The target is a CRM domain-containing protein from Verrucomicrobiota, and the sequence used may represent a single domain of it. The binder is a 122-residue nanobody (VHH).

Target sequence: MSAPLTTRQICDLRGRAQRLEAVLKLGKLGITDGFLKSVNEALDQHELIKIKFADLKDQKRELAPQLATLTTSTLVTLIGNVAVLYRQQADPEKRKVDLD

Starting nanobody: QVQLQESGGGLVQAGGSLRLSCAASGRTRSITLIGWFRQAPGKEREFVAAVGKSGGRTYNADSVKGRFTISRDNAKNTVSLQMNSLKPEDTAVYYCAAEVVSEDELVSQTYWGQGTQVTVSS

A model of the two together, with the target as the first chain:
């Protein structure tokens, strides 16, 4: 596990996330192994992603942290029905998000 | 506070089976996700399998799908990992982990066990 992000890093990621469009939508089937594969692929490509709760909004406070844990990523924020996840790309040459 | 205690690790030949167990104690009702991670020497800790609260959905990493089965015994506050068709690549320290999420805010905490060694010889 990488070290936890600092408060400043979280705030920086929240600012960057404001301009993003959601890349995935969570539907009524919830978190499935297939959905997790899609989340992992999106994190590998973009490092910082938005996931919209198209369904199961009453479970978002439970499901959003679970998404982060199951993908070994950080839940940057949950605002409205949108969760923001971050995972640094392991290959330094492929990294797109620069954190101090 | 949640305490986790693993058991069931050991040495097994390739193709064999082991069953890991994790006993949870303390504020176990607050656990939203419980499962297993593993770490081989020189590698980052990786997700293996987990089960959600209320006997819910199970999750498996692609590398162990079809070979490992996670199950939960709510009466005993235990979670087990049945590991079949073991390969040398499965050699690692296996950690039980439980996630607790605060009701009032988006804050989660992961509690970890001490780990149990699984060694698969060829």
């Amino acid at each position: 596990m990488s070290a936890p992000l600092t408060t400043r890093q979280i705030c920086d990621l929240r600012g960057r996330a404001q301009r993003l469009e959601a890349v995935l939508k969570l539907g009524k089937l919830g978190i499935t192994d297939g959905f997790l594969k899609s989340v992992n692929e999106a994190l590998d490509q973009h490092e910082l992603i938005k996931i919209k709760f198209a369904d199961l909004k009453d479970q978002k406070r439970e499901l959003a942290p679970q998404l982060a844990t199951l993908t070994t990523s950080t839940l940057v924020t949950l605002i409205g029905n949108v969760a923001v996840l971050y995972r640094q790309q392991a290959d330094p040459e492929k990294r797109k998000v620069d954190l101090d | 506070q949640v305490q986790l205690q693993e058991s069931g690790g050991g040495l097994v030949q390739a193709g064999g089976s082991l069953r890991l167990s994790c006993a949870a104690s303390g504020r176990t009702r607050s656990i939203t996700l419980i499962g297993w991670f593993r770490q081989a020497p020189g590698k980052e800790r990786e997700f293996v399998a987990a089960v959600g609260k209320s006997g819910g959905r199970t999750y498996n990493a692609d590398s162990v799908k079809g070979r490992f089965t996670i199950s939960r015994d709510n009466a005993k506050n235990t979670v087990s990992l049945q590991m079949n068709s073991l390969k040398p690549e499965d050699t690692a320290v296996y950690y039980c982990a439980a996630e607790v999420v605060s009701e009032d805010e988006l804050v989660s905490q992961t509690y970890w066990g001490q780990g149990t060694q699984v060694t698969v010889s060829s």

The site centres on a helical stretch of the target that carries Arg61, Glu62, Pro65, Gln66, Thr69 and Leu70. Helical Asp33 and Leu36 also belong to it, as do the loop residues Met1, Ser2, Leu29, Ile31, Thr32, Thr72 and Ala90. All structures and binding changes described here are computational predictions, not experimental observations.

Residues are numbered sequentially along each chain, not by an antibody numbering scheme. Substitutions are always in the nanobody. Each variant is built on and compared with the reference, the best design up to that point.

## Variant 1: Gly52→Val

Gly52→Val in CDR2 is predicted to be beneficial. Glycine makes no stable contact with the target, whereas valine packs against target Gln66. The small nonpolar side chain probably fills unused space beside the helix. The gain comes even though the binder loses backbone hydrogen bonds from Thr32 to target Gln66 and from Asn60 to target Asp33, along with the packing of Leu33 on target Thr69. This variant becomes the reference.

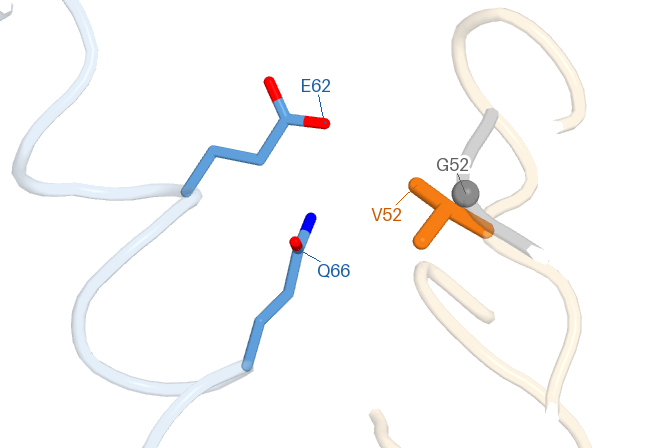
Gly52→Val near target Glu62 and Gln66, with the old residue in gray, the new one in orange and target residues in blue. In every panel, a dashed line is a polar contact in that particular model; a bond that most other predictions lack is treated as absent in the text.

## Variant 2: Ser54→His and Ser108→Lys

Combining Ser54→His in CDR2 with Ser108→Lys in CDR3 leaves predicted affinity essentially unchanged. Histidine, like serine, only grazes target Glu62. Lysine replaces a marginal contact with target Pro65 by a hydrogen bond to target Thr69, and binder Leu33 regains its packing on that threonine. The new bond may do little more than replace bonds to water. Neither substitution is kept.

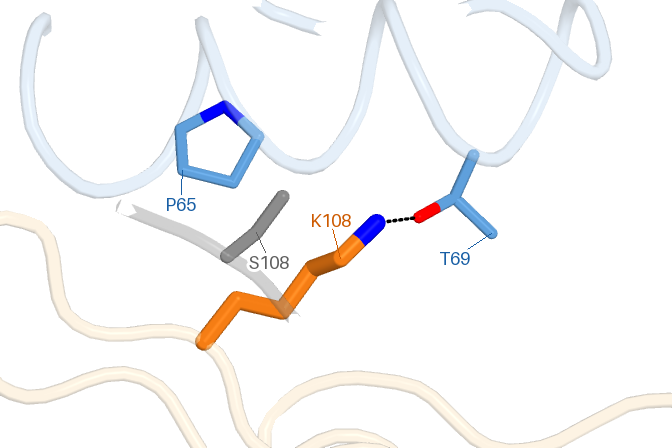
Ser108→Lys with target Pro65 and Thr69.

## Variant 3: Leu33→Val and Glu99→His

With Leu33→Val in CDR1 and Glu99→His in CDR3, predicted affinity falls sharply. In the reference, Leu33 packs on target Gln66 and Leu70. Glu99 lies against target Pro65 and Thr69, hydrogen bonding to Thr69 and to the backbone of Gln66. The variant cannot be placed reliably on the target, so its contacts are unknown. Valine may be too short or the histidine ring may fit poorly, and the two effects cannot be separated.

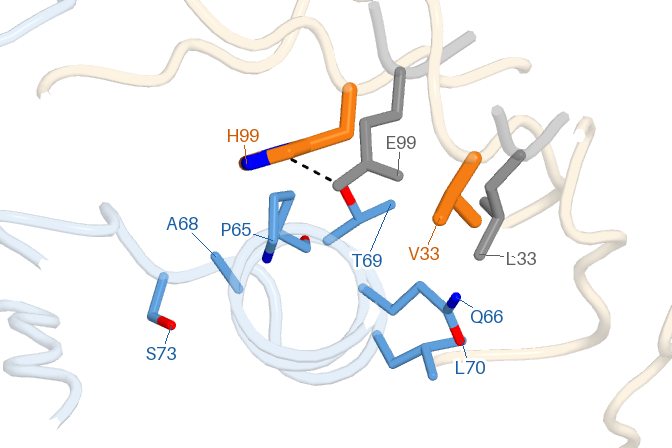
Glu99→His and Leu33→Val with target Pro65, Gln66, Thr69, Leu70 and neighbouring residues.

## Variant 4: Thr110→Trp

Thr110→Trp in CDR3 is predicted to be strongly deleterious. Threonine makes only a glancing contact with target Thr69, and with tryptophan no dependable complex emerges. The large indole ring probably cannot be accommodated, either against the target or within the binder's own loop. A light contact evidently need not mean room for a much larger residue.

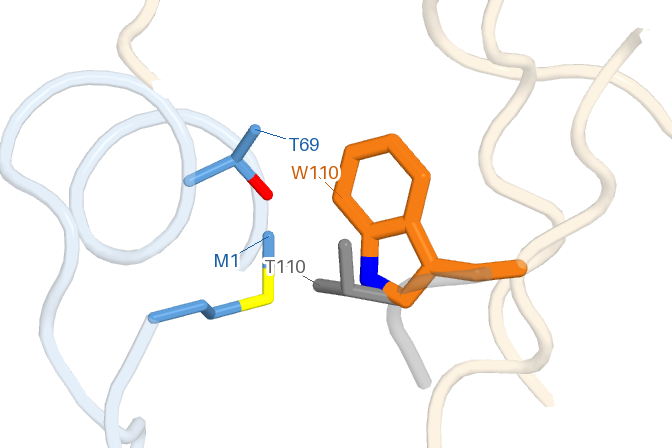
Thr110→Trp with target Met1 and Thr69.

## Variant 5: Glu99→Leu

Predicted affinity rises substantially with Glu99→Leu alone. Leucine gives up both of the glutamate's hydrogen bonds and its packing on target Thr69, and instead rests on target Pro65 and Gln66. A likely explanation is that the proline ring and the aliphatic part of the glutamine form a largely nonpolar surface. Burying a carboxylate there would cost more in lost hydration than its hydrogen bonds return. The reference now carries Val52 and Leu99.

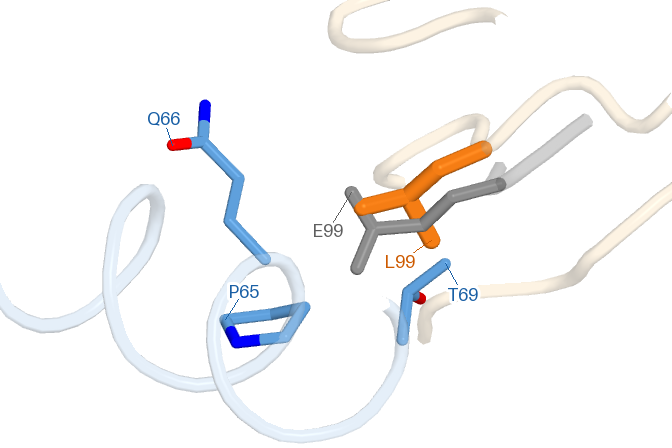
Glu99→Leu with target Pro65, Gln66 and Thr69.

## Variant 6: Leu33→Asn and Ser108→Thr

The pair Leu33→Asn and Ser108→Thr causes a large fall in predicted affinity. In the reference, Leu33 covers target Gln66 and Leu70, and Ser108 sits against target Pro65. The variant's binding position is too uncertain for its contacts to be read. A polar amide would be a poor partner for target Leu70, although the added branch at position 108 could also contribute.

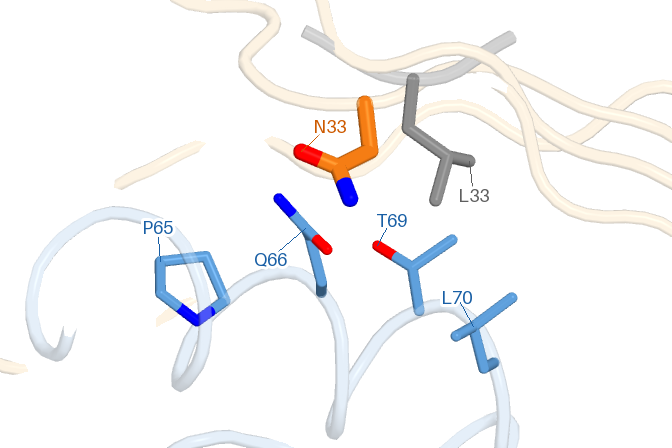
Leu33→Asn with target Pro65, Gln66, Thr69 and Leu70.

## Variant 7: Arg29→Phe and Ser102→Asp

Arg29→Phe in CDR1 together with Ser102→Asp in CDR3 is predicted to be neutral. Neither position makes a persistent contact with the target before or after substitution. Both appear to lie outside the interface, which would explain why considerable changes in charge and shape matter so little. The reference is unchanged.

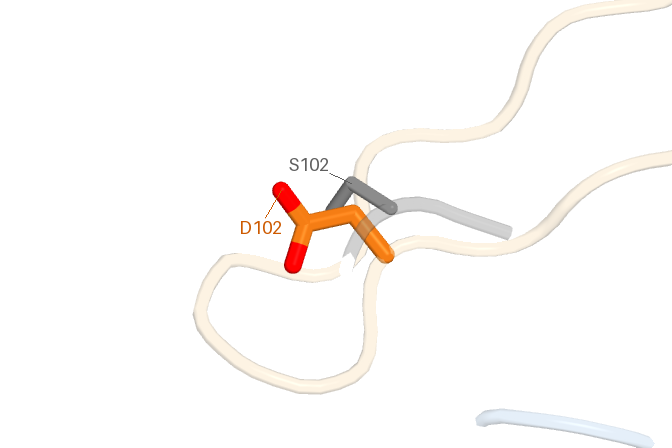
Ser102→Asp, with no target residue close enough to be drawn.

## Variant 8: Leu33→Trp and Leu106→Tyr

Introducing Leu33→Trp and, in CDR3, Leu106→Tyr is predicted to be highly deleterious. The original leucines pack on the target helix, Leu33 on Gln66 and Leu70, and Leu106 on Arg61. With the two aromatic residues, the model finds no credible arrangement of the complex. Crowding is a plausible cause, but it cannot be assigned to either ring.

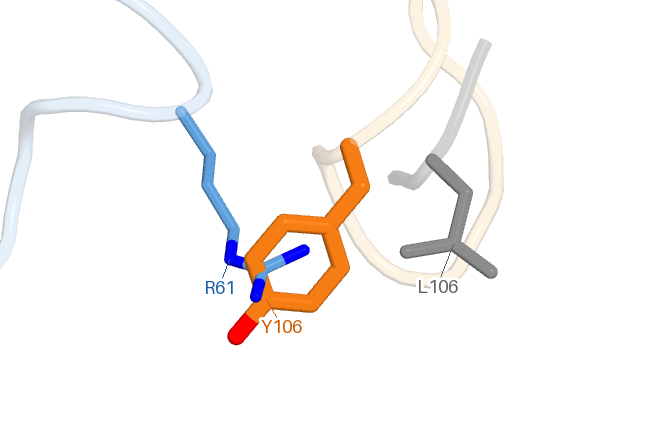
Leu106→Tyr with target Arg61, shown with the variant laid onto the earlier design's pose.

## Variant 9: Leu99→Gln and Ser108→Phe

Predicted affinity falls steeply when Leu99→Gln accompanies Ser108→Phe. Glutamine still packs on target Pro65 and adds hydrogen bonds to its backbone and to target Thr69, but it loses the packing on target Gln66. Phenylalanine contacts target Pro65, as serine does. Gln99 thus resembles the earlier glutamate, and the loss is consistent with a preference for leucine over polar groups here, even uncharged ones. The bulk of Phe108 may share the responsibility.

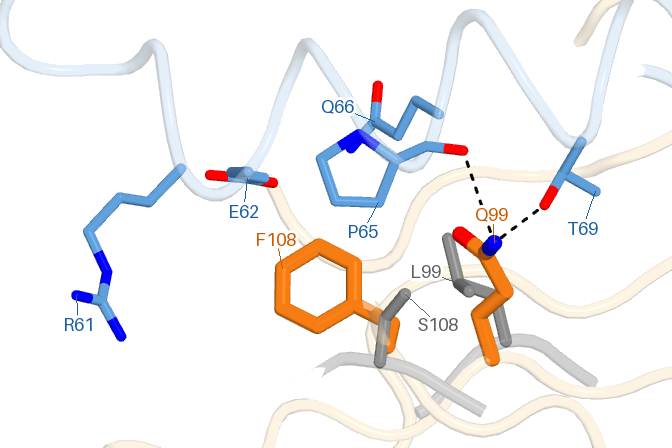
Leu99→Gln and Ser108→Phe with target Arg61, Glu62, Pro65, Gln66 and Thr69.

## Variant 10: Thr32→Ser and Leu33→Phe

The adjacent CDR1 substitutions Thr32→Ser and Leu33→Phe are together predicted to be deleterious. Where threonine only brushes target Gln66, serine hydrogen bonds to both that residue and target Glu62. Phenylalanine keeps the leucine's contacts with target Gln66 and Leu70 and extends to Thr69. Binder Arg57 also gains a hydrogen bond to the backbone of target Leu29.

These added contacts do not explain the decline. Every variant so far that replaces Leu33 fares worse, which suggests a close fit for leucine, although each carries a second substitution.

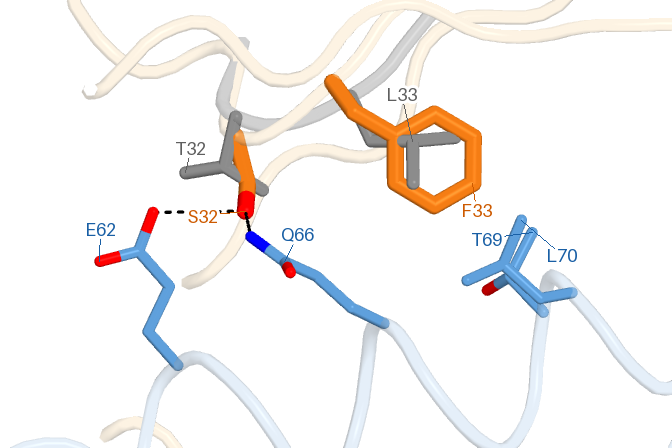
Leu33→Phe and Thr32→Ser with target Glu62, Gln66, Thr69 and Leu70.

## Variant 11: Glu105→Tyr

Glu105→Tyr in CDR3 has no appreciable effect on predicted affinity. The glutamate has no lasting contact in this reference, while tyrosine packs against target Arg61. Aromatic rings often pair well with arginine, but this contact is at the edge of the site and may be too exposed to add much. Glu105 is retained.

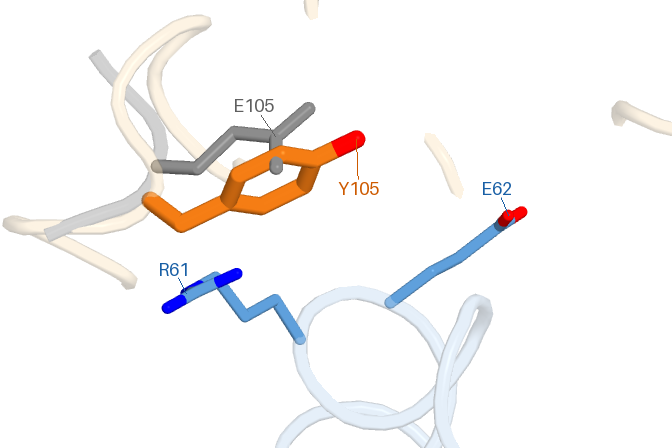
Glu105→Tyr with target Arg61 and Glu62.

## Variant 12: Thr32→Ser and Val101→Ile

Pairing Thr32→Ser with Val101→Ile in CDR3 is predicted to be beneficial. Serine again hydrogen bonds to target Glu62 and Gln66. Isoleucine preserves the valine's packing on target Pro65 and, being one carbon larger, also reaches target Glu62. Either conservative change could account for the gain, and both enter the reference. The result also points to Phe33 as the more likely liability in variant 10.

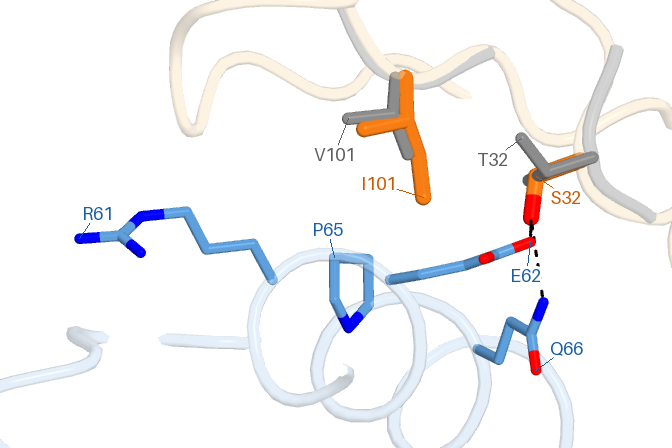
Val101→Ile and Thr32→Ser with target Arg61, Glu62, Pro65 and Gln66.

## Variant 13: Thr58→Ile and Thr110→Glu

Predicted affinity rises with Thr58→Ile in CDR2 and Thr110→Glu in CDR3. Position 58 makes no stable target contact with either side chain. Glu110 turns the threonine's marginal contact with target Thr69 into packing and a hydrogen bond. A slender, flexible side chain can presumably reach this hydroxyl in a space that does not suit tryptophan. Glu110 offers the more direct explanation, but an indirect effect of Ile58 is not excluded. Both are carried forward.

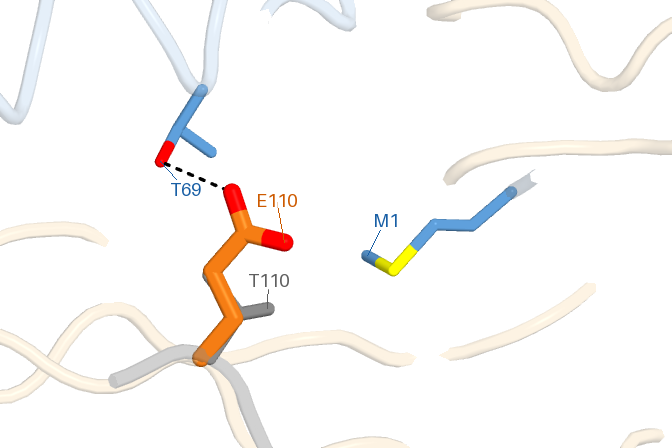
Thr110→Glu with target Met1 and Thr69.

## Variant 14: Ala50→Phe and Leu99→Phe

Ala50→Phe in CDR2 combined with Leu99→Phe is predicted to be severely deleterious. In the reference, Ala50 lightly touches target Leu70, and Leu99 packs on target Pro65 and Gln66. The variant yields no trustworthy binding geometry. Both positions face the central helix, where one or both rings may be too large, so hydrophobicity alone does not seem to be sufficient.

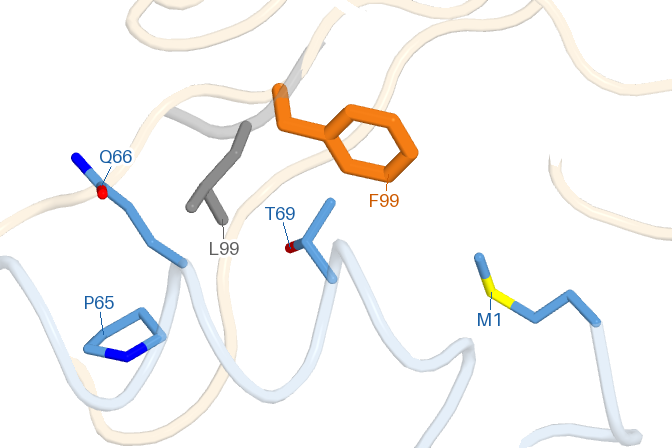
Leu99→Phe with target Met1, Pro65, Gln66 and Thr69.

## Variant 15: Ser54→His

On its own, Ser54→His is predicted to be neutral. Histidine now forms a hydrogen bond with target Glu62, which serine scarcely reaches, while framework Trp112 loses its packing on target Met1. The changes may offset each other, or both may be minor. As in variant 2, histidine brings no evident advantage, and Ser54 stays.

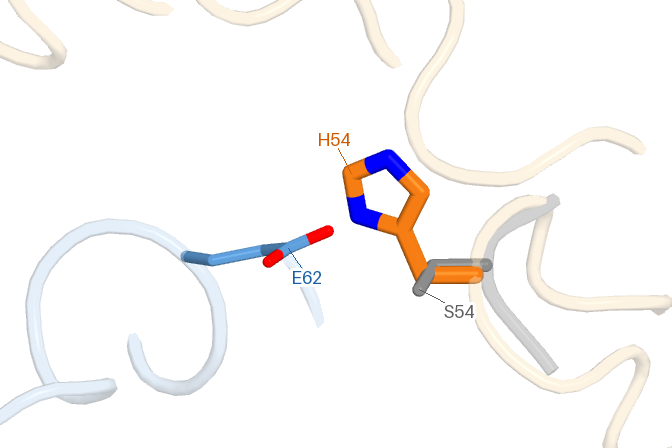
Ser54→His with target Glu62.

## Variant 16: Glu105→Val

Predicted affinity holds steady with Glu105→Val. In the current reference, Glu105 packs on target Arg61 but lies near the like charge of target Glu62. Valine removes that potential repulsion and contacts target Arg61, Pro65 and Leu78. Binder Leu106 gains packing on target Leu75 and Thr77, while Ser108 loses its contact with target Pro65. This end of CDR3 seems able to rearrange without net benefit, and the substitution is not adopted.

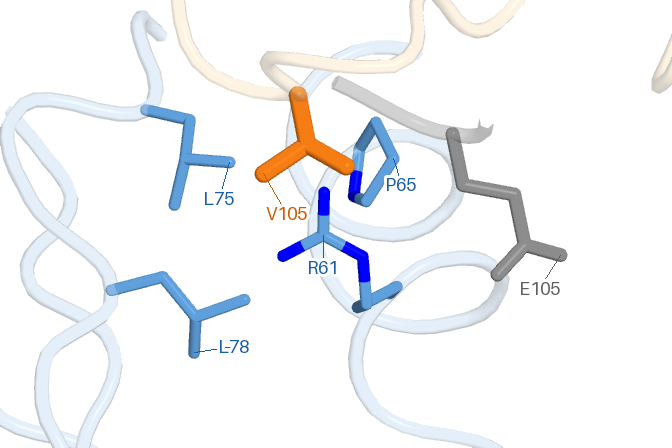
Glu105→Val with target Arg61, Pro65, Leu75 and Leu78, shown with the old binder laid onto the new pose.

## Variant 17: Arg57→Gly and Leu99→Ile

Arg57→Gly in CDR2 together with Leu99→Ile produces a large fall in predicted affinity. Glycine loses the arginine's hydrogen bond to the backbone of target Ile31. Isoleucine packs on target Pro65 and Gln66, as leucine does, and also on Thr69. Elsewhere, binder Ile101 comes away from target Pro65 and binder Trp112 from target Met1. Glycine may loosen CDR2, or the β-branched isoleucine may shift CDR3 against the helix.

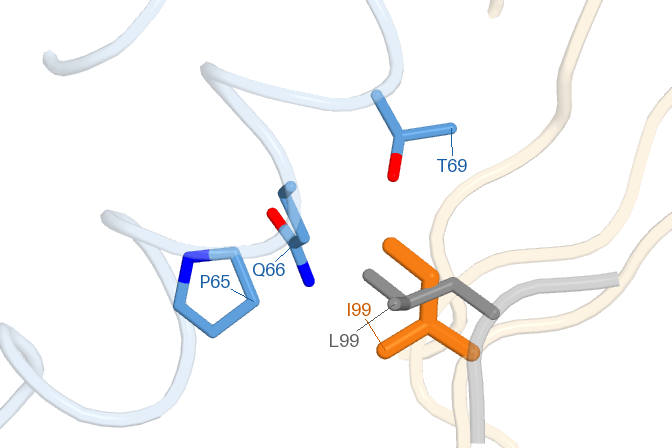
Leu99→Ile with target Pro65, Gln66 and Thr69.

## Variant 18: Arg57→Leu

Arg57→Leu is predicted to be neutral. Leucine cannot make the arginine's hydrogen bond to the backbone of target Ile31 and has only a faint contact with that residue. Binder Trp112 again separates from target Met1. Both interactions therefore appear dispensable, and the decline in variant 17 more likely reflects glycine itself, Ile99 or their combination. The reference keeps Arg57.

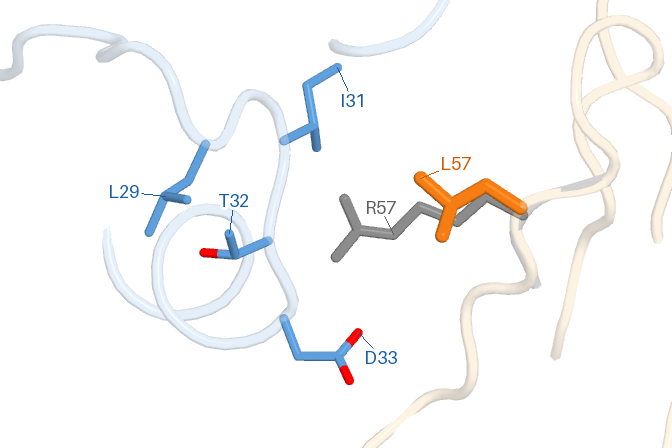
Arg57→Leu with target Leu29, Ile31, Thr32 and Asp33.

## The resulting design

The best design overall is variant 13, which carries Thr32→Ser, Gly52→Val, Thr58→Ile, Glu99→Leu, Val101→Ile and Thr110→Glu. Its predicted affinity is much higher than that of the starting nanobody, and its interface is modelled with confidence.

Final nanobody: QVQLQESGGGLVQAGGSLRLSCAASGRTRSISLIGWFRQAPGKEREFVAAVVKSGGRIYNADSVKGRFTISRDNAKNTVSLQMNSLKPEDTAVYYCAALVISEDELVSQEYWGQGTQVTVSS

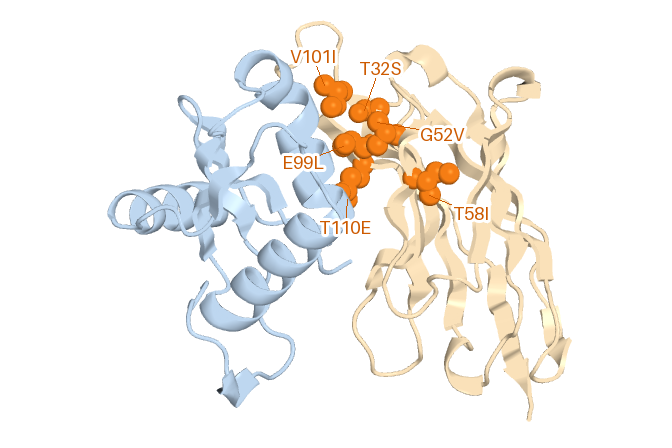
The whole final complex, with the target in pale blue, the binder in pale orange and side chains that differ from the start as orange spheres.

## What the target favors

The predictions favor compact aliphatic side chains against the target's Pro65, Gln66 and Leu70. The clearest evidence is for binder Leu99 and Val52, each beneficial as a single substitution. Leu33 and Ile101 extend this surface, although their support comes from paired changes. Around them, the model favors polar residues sized to reach a partner, with Ser32 bonding to target Gln66 and Glu110 to target Thr69. Neither is tested alone.

Several unvaried binder residues complete the modelled interface. Phe47 packs on target Leu70, and Tyr59 packs on target Ile31, Leu36 and Leu70 while bonding to the Ile31 backbone. Lys65 forms a salt bridge with target Asp33, and Phe37 rests on target Thr69 and Thr72.

The predictions disfavor tryptophan at binder position 110 and, less conclusively, new aromatic bulk near the central helix, polar residues at 99 and any replacement of Leu33. The substitutions tried at 29, 54, 102 and 105, like leucine at 57, bring no net change. On this target, predicted affinity appears to depend more on a close nonpolar fit at the centre than on added contacts at the rim.